Reshaping a minibinder against NusA

An arginine stood out on one strand of the site, a long, charged side chain among helices, strands and a glycine-rich loop. It belonged to NusA, a transcription termination and antitermination protein, here from Bacteroidota. Facing it was a 63-residue minibinder with two helices.

The target sequence was: MRELRNENIDVISFTANPQLYIQRALSPAKISSIRLNEEDRKAEVFLHPDEVSLAIGKGGMNIRLASMLTGYSIDVYRDIEPGEEDIYLDEFSDEIDEWVIEALKDLGLGTAKAVLNAPQHVLDQADLEDSTLQHVLDVLRAEFED

The starting binder was: SKEEERLLEEYKDQQEFLRELLMKQLRNASSKKERKRLIENYFLLSADVVAFYMRKLRRARAQ

A model of the two together, with the target as the first chain:
């Protein structure tokens, strides 16, 4: 019998707390949260930006080893900070004229929140009619109304 | 340098892993909303990998 007597790793992976083993397999990376679907044997791992490369490891080996040790398929997600969610202006081309989008992008305002948070004196530099600017702001605000 | 070459290879390998992960996720995604979310996640992770290896490369060049 070739003993790995640390040892019956296959037995340990099936009976253990998979969340703990995933955390240990990805160590020293810090995991923000893990969501498990035991029925499908899937795990969703959420990572802060500074932990992504540490968790993945060389060639994704850390993730692959964690999957082998636990029997879970592991997906990796970037943790999104509160208030970080944003949308590129280019996604609004159906509702906002392209030349308006480009004018705002030329001012360095390439996202919805950049425009919504811009001071009025910056928005004035786009040379938009007041009604056009108001339409833009109404469209962008609608995406964040919950 | 050898350290810079090693870092670039690790960077490329991590980016390839992220692309492979995305491709697997997209094969299983059933809605346009889920596909969009997966693609956005991929870009965030990819940018994080860029930032990580850019810092390492700068440190390697400073030595």
């Amino acid at each position: 019998m070739r003993e790995l007597r640390n040892e019956n790793i296959d037995v340990i992976s099936f009976t253990a707390n998979p969340q703990l083993y995933i955390q240990r397999a990805l160590s020293p990376a810090k995991i923000s949260s893990i969501r498990l679907n035991e029925e499908d044997r899937k795990a969703e791992v959420f990572l802060h930006p500074d932990e992504v490369s540490l968790a993945i490891g060389k060639g994704g080996m850390n993730i692959r080893l964690a999957s082998m040790l636990t029997g879970y398929s592991i997906d990796v997600y970037r943790d999104i900070e509160p208030g970080e969610e944003d949308i590129y202006l280019d996604e609004f081309s159906d509702e906002i004229d392209e030349w308006v989008i480009e004018a705002l992008k030329d001012l360095g305002l390439g996202t919805a929140k950049a425009v919504l948070n811009a001071p009025q004196h910056v928005l004035d530099q786009a040379d938009l009619e007041d009604s056009t600017l108001q339409h833009v702001l109404d469209v962008l605000r609608a995406e964040f109304e919950d | 340098s050898k350290e810079e070459e090693r870092l670039l290879e690790e960077y490329k390998d991590q980016q390839e892993f992220l692309r492979e992960l995305l491709m697997k996720q997209l094969r299983n995604a059933s809605s346009k909303k889920e596909r969009k979310r997966l693609i956005e996640n991929y870009f965030l992770l990819s940018a994080d990998v860029v930032a990580f290896y850019m810092r390492k490369l700068r440190r390697a060049r400073a030595q």

Nobody measured binding here; every structure and outcome came from computation. Each mutant was compared with the parent, the best design up to that point, and all mutations were in the binder.

1. With V49L, the predicted hold on the target loosened sharply. The valine, on helix 2, had only grazed target V52 and S53, yet the mutant could not be placed reliably. Perhaps the longer leucine lacked room, though such faint contacts hardly explained the loss.

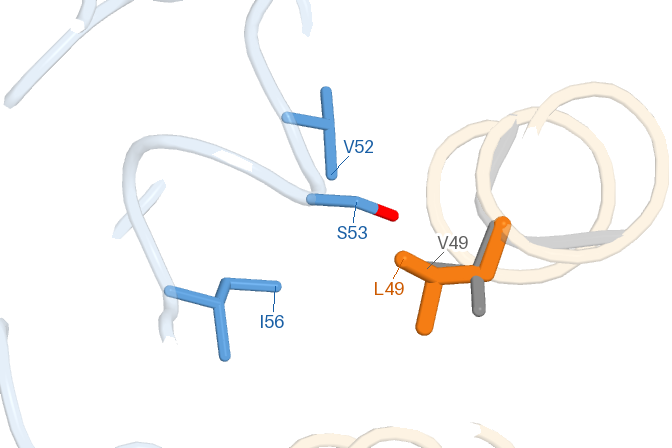
V49L laid onto the parent's pose near target V52, S53 and I56, with the old side chain gray, the new one orange and target residues blue. These views use one predicted model apiece and draw its polar contacts as dashes; the text counts only contacts that most of the models share.

2. L21K came out far below the parent in the predictions. The leucine, on helix 1, had rested against target D75. A lysine might seem a natural partner for that aspartate, but no dependable complex emerged. I inferred that this spot tolerated a charge poorly.

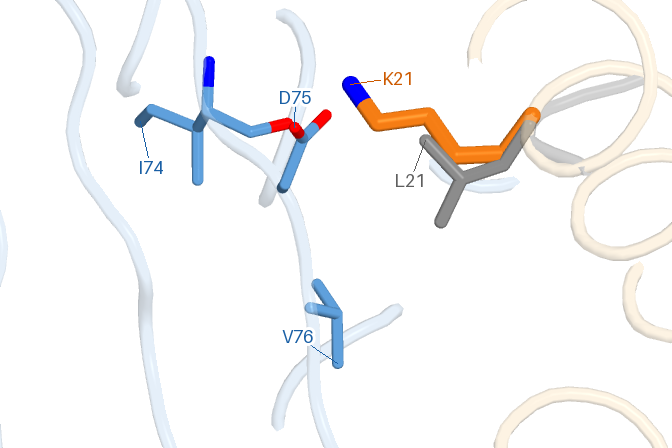
L21K on the parent's pose, by target I74, D75 and V76.

3. Predicted affinity fell steeply after L18F and D48Q, and the pose became uncertain. Binder L18 had touched target I56, while binder D48 had lain against target P49, V52 and R78, forming a salt bridge with the arginine. The extra bulk or the missing charge could have been responsible.

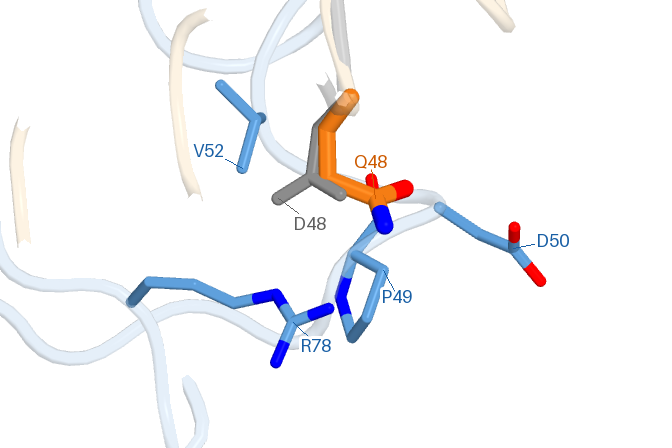
D48Q on the parent's pose, among target P49, V52 and R78.

4. With F17Y, L21V and Y53L, the modelled grip weakened greatly, leaving no trustworthy pose. Binder F17 had covered target I56, G59, G60 and I63, where an added hydroxyl might fit badly. But valine also shortened the side chain facing target D75, and binder Y53 had brushed target S53, so the blame stayed shared.

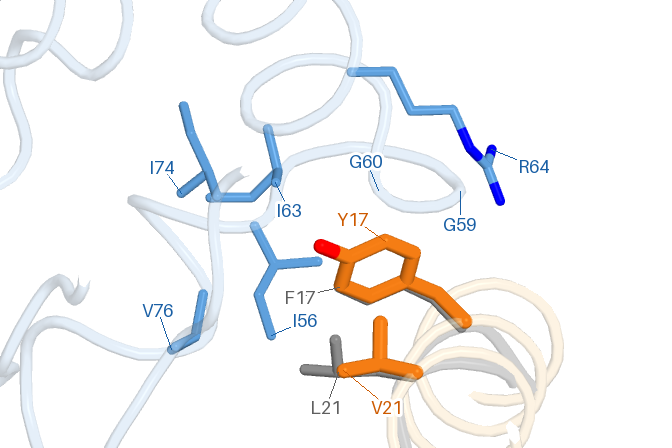
F17Y and L21V on the parent's pose, near target I56, G60, I63 and V76.

5. The computation put Q14R, E40F and L44N far beneath the parent, without a settled pose. Binder Q14 had hydrogen-bonded to target S53 and to the backbone of S53 and G57, and binder L44 had leaned on target R78. Removing binder E40's like charge near target E91 evidently could not rescue the combination.

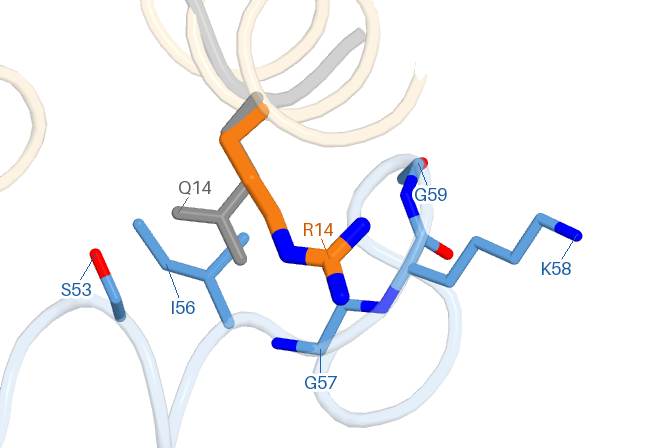
Q14R on the parent's pose, beside target S53, I56 and G57.

6. Expected affinity dropped heavily following E20W and D48W, and no convincing arrangement was found. Binder E20 had formed a salt bridge with target R64, as binder D48 had with target R78. Large, neutral tryptophans could replace neither charge pair, which was a plausible cause.

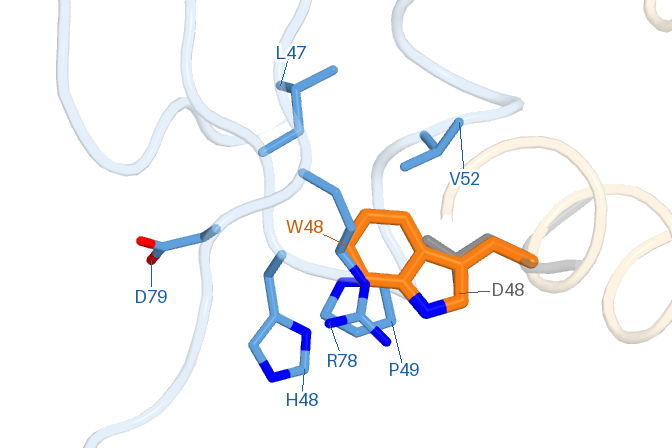
D48W on the parent's pose, near target P49, V52 and R78.

7. With K36E, L44Y and V50Y, the predicted hold was about unchanged, and the parent stayed. Binder position 36 gave up its salt bridge to target E91, Y44 reached target P82 as well as R78, and Y50 made no lasting contact. Binder E40 no longer sat close to target E91, and binder D48 lost its packing against R78. Gains and losses may have cancelled.

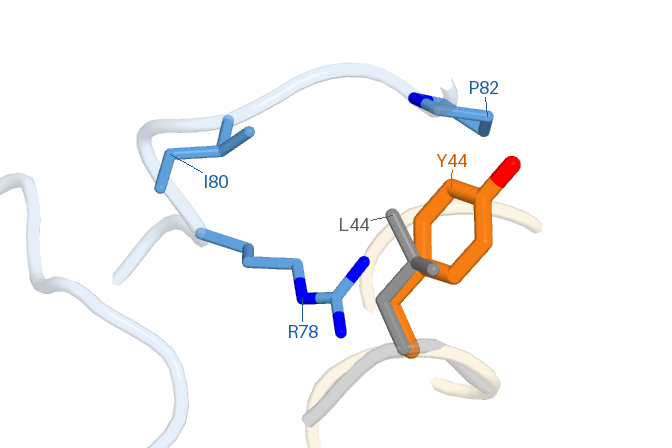
L44Y beside target R78, I80 and P82.

8. L18V, R37K and F52L landed far below the parent in the modelling, with the pose in doubt. Binder L18 had met target I56, and binder F52 had spanned target S53 and L54, whereas binder R37 had no regular partner. Two nonpolar contacts were trimmed at once, and I could not separate their effects.

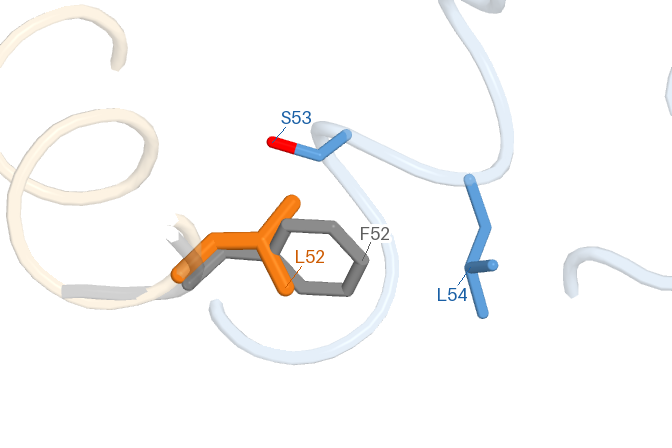
F52L on the parent's pose, by target S53 and L54.

9. Predicted affinity declined sharply after L21Y, L44Y and V49I, and the binder found no reliable position. The old residues had touched target D75, R78, and V52 with S53, respectively. Since L44Y had been tolerated in mutant 7, I suspected crowding at binder position 21 or 49.

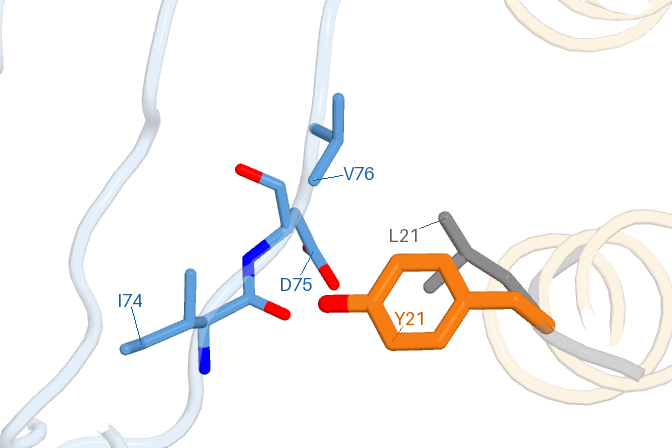
L21Y on the parent's pose, against target I74, D75 and V76.

10. With L21M, K24D and Q25M, the predicted hold tightened, and this mutant became the parent. On helix 1, M21 kept the contact with target D75 and added V76, while M25 kept D75 and added Y77. Flexible, uncharged methionines probably settled well along this strand, although neither was tested alone. Binder D24, replacing a lysine with no steady partner, brought a like charge close to target D75.

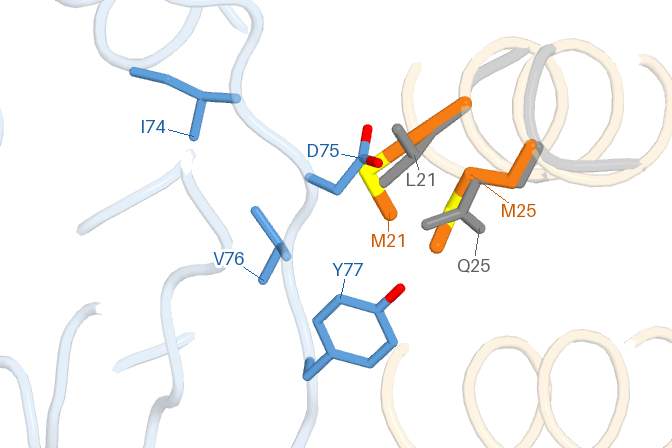
L21M and Q25M along target D75, V76 and Y77, with the old binder laid onto the new pose.

11. The predictions placed F17M, V49L and R55L far under the new parent, with no credible pose. Binder F17 lost the ring that had covered target I56, G60 and I63, while binder R55 had merely skimmed target D50. V49L had already done great harm alone, so this said little about the other two.

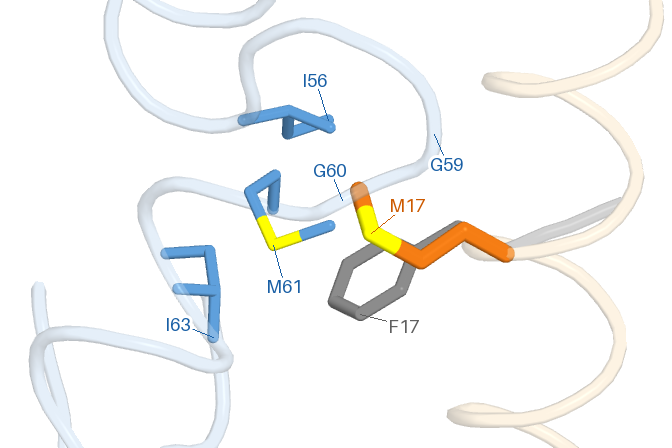
F17M on the parent's pose, near target I56, G60 and I63.

12. Computed affinity decreased greatly following M25R and N41Q, and the pose was unreliable. Binder M25 had lain against target D75 and Y77. Binder N41 had touched Y77 and hydrogen-bonded to the backbone of target V76 and R78. Such bonds depend on exact reach, so glutamine's extra carbon may have mattered, as may the new arginine.

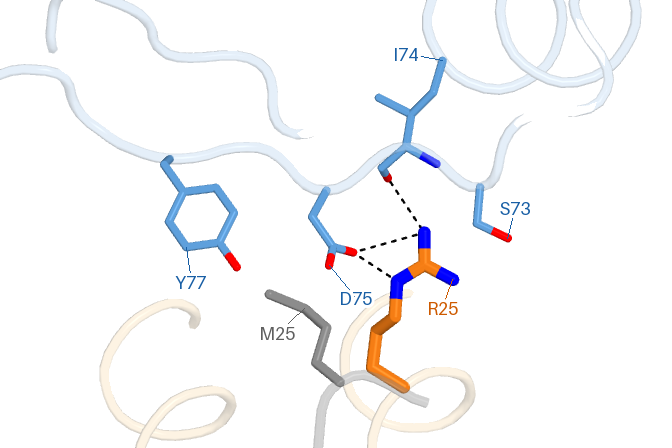
M25R near target S73, D75 and Y77.

13. With M25Q, S30K and F52S, the modelled hold stayed much the same, and the parent was kept. Binder Q25 hydrogen-bonded to target D75 and Y77, K30 in the binder's loop found no partner, and S52 only brushed target S53. Binder K33 gained salt bridges to target E95 and E143. The polar gains perhaps offset the lost ring.

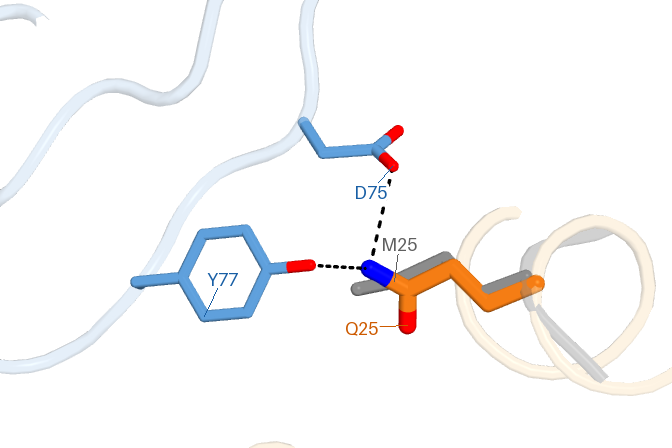
M25Q by target D75 and Y77, with the old binder laid onto the new pose.

14. F43R came out above the parent in the predictions and was carried forward. The phenylalanine, on helix 2, had made no consistent contact, whereas the arginine lay against target Y88. Arginine's flat end suits an aromatic ring, but the whole pose also shifted, so the benefit may have been indirect.

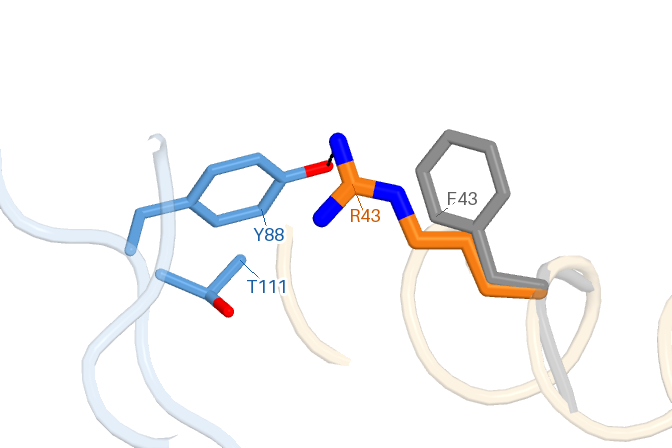
F43R near target Y88 and T111, with the old binder laid onto the new pose.

15. Predicted affinity decreased following Q14K. The lysine still hydrogen-bonded to target S53 and touched I56 and G57, but the bond to the G57 backbone disappeared, as did binder F52's contact with target L54. Glutamine's neutral amide, which can both donate and accept hydrogen bonds, seemed the better match.

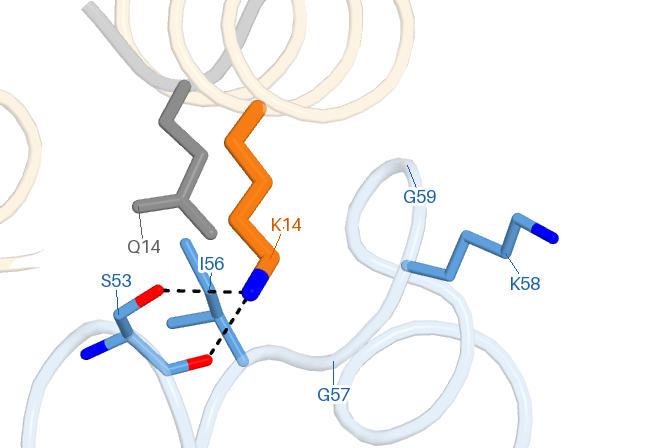
Q14K beside target S53, I56 and G57.

16. With E10N, Q14E and I39V, the expected hold loosened drastically, and the pose was lost. Binder E10 had just reached target K58, and binder I39 had no steady contact. I suspected Q14E, because glutamate cannot donate hydrogen bonds to backbone carbonyls, but this mutant did not isolate it.

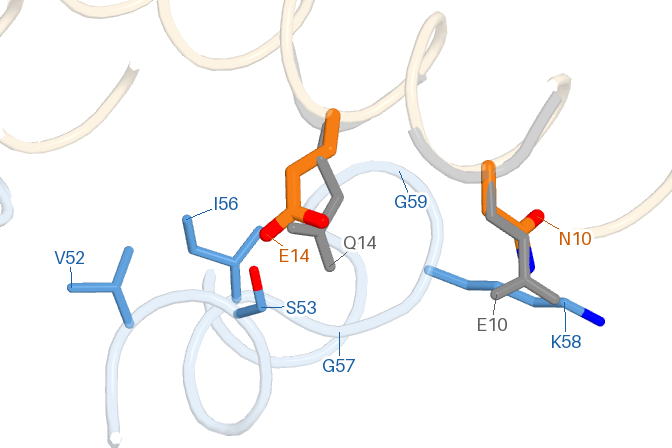
Q14E and E10N on the parent's pose, near target S53, G57 and K58.

17. The modelling put E10D and D24R above the parent, and both were carried forward. Binder D10 turned a glancing touch on target K58 into a salt bridge. Binder R24 replaced the like charge near target D75 with another salt bridge, and hydrogen-bonded to target S73 and the I74 backbone. Both made chemical sense, so they shared the credit.

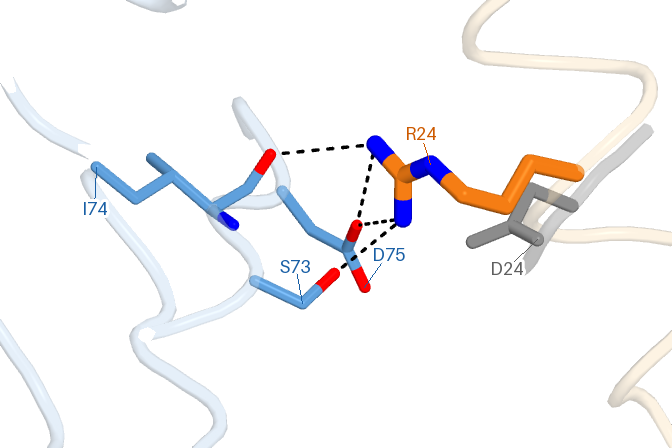
D24R against target S73, I74 and D75.

18. Predicted affinity fell steeply after F17A and D48Y, with no secure pose. Alanine removed a ring that by then touched target I56, G59, G60, I63 and R64, and tyrosine removed the charge paired with target R78. Either loss might have sufficed.

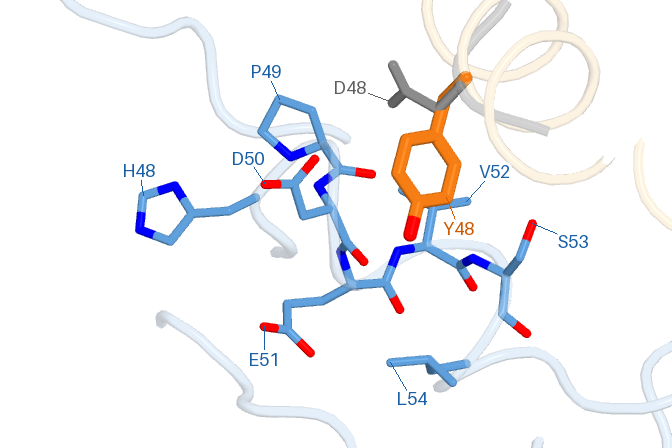
D48Y on the parent's pose, near target P49, V52 and S53.

19. With K36Q and D48N, the computed hold weakened severely, and the binder could not be placed with confidence. Binder K36 had only skimmed target D90, which pointed toward D48N. Asparagine has nearly aspartate's shape, so I inferred that the charge facing target R78 mattered, though position 48 was never changed alone.

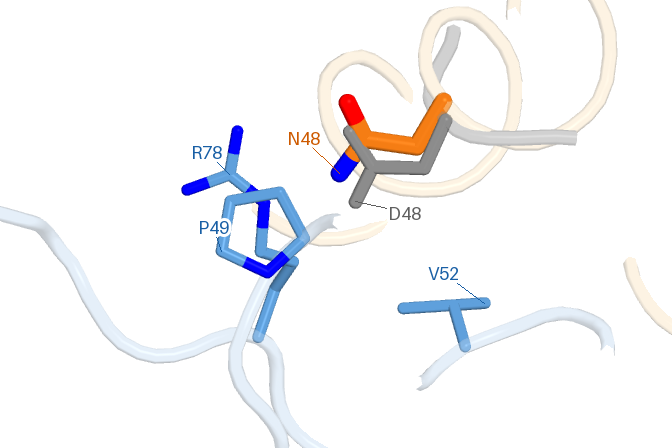
D48N on the parent's pose, among target P49, V52 and R78.

The best design was mutant 17, which differed from the start by E10D, L21M, K24R, Q25M and F43R. It was predicted to bind far better than the start, with a confidently modelled interface. There, binder E40 touched and hydrogen-bonded to target Y88, while R43 was no longer among the clear contacts.

The final sequence was: SKEEERLLEDYKDQQEFLREMLMRMLRNASSKKERKRLIENYRLLSADVVAFYMRKLRRARAQ

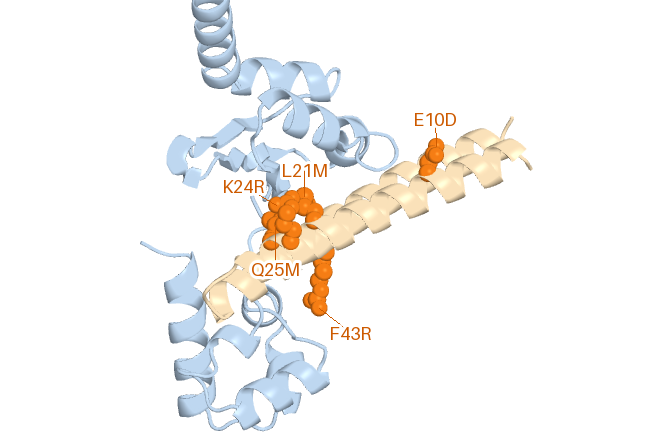
The final complex, with the target pale blue, the binder pale orange and the side chains that differ from the start as orange spheres.

So what did this target want? On the binder's first helix, the predictions favored glutamine at 14 for target S53 and G57, phenylalanine at 17 over the glycine-rich loop, and leucine at 18 against target I56. They favored methionines at 21 and 25 along the strand from target D75 to Y77, though glutamine at 25 also served. Around these sat complementary charges: binder D10 for target K58, E20 for R64, and R24 for D75.

On the second helix, the favored designs kept N41 for the target's strand backbone, nonpolar L44 and L45 against target R78, and aspartate at 48 to pair with that arginine. Arginine was preferred to phenylalanine at 43, while binder positions 36, 44 and 52 allowed some change.

The clearest things to avoid, each predicted to hurt on its own, were lysine at binder position 14 or 21 and leucine at 49. Every mutant that replaced binder F17 or D48 also fared far worse in the predictions, though always alongside other mutations.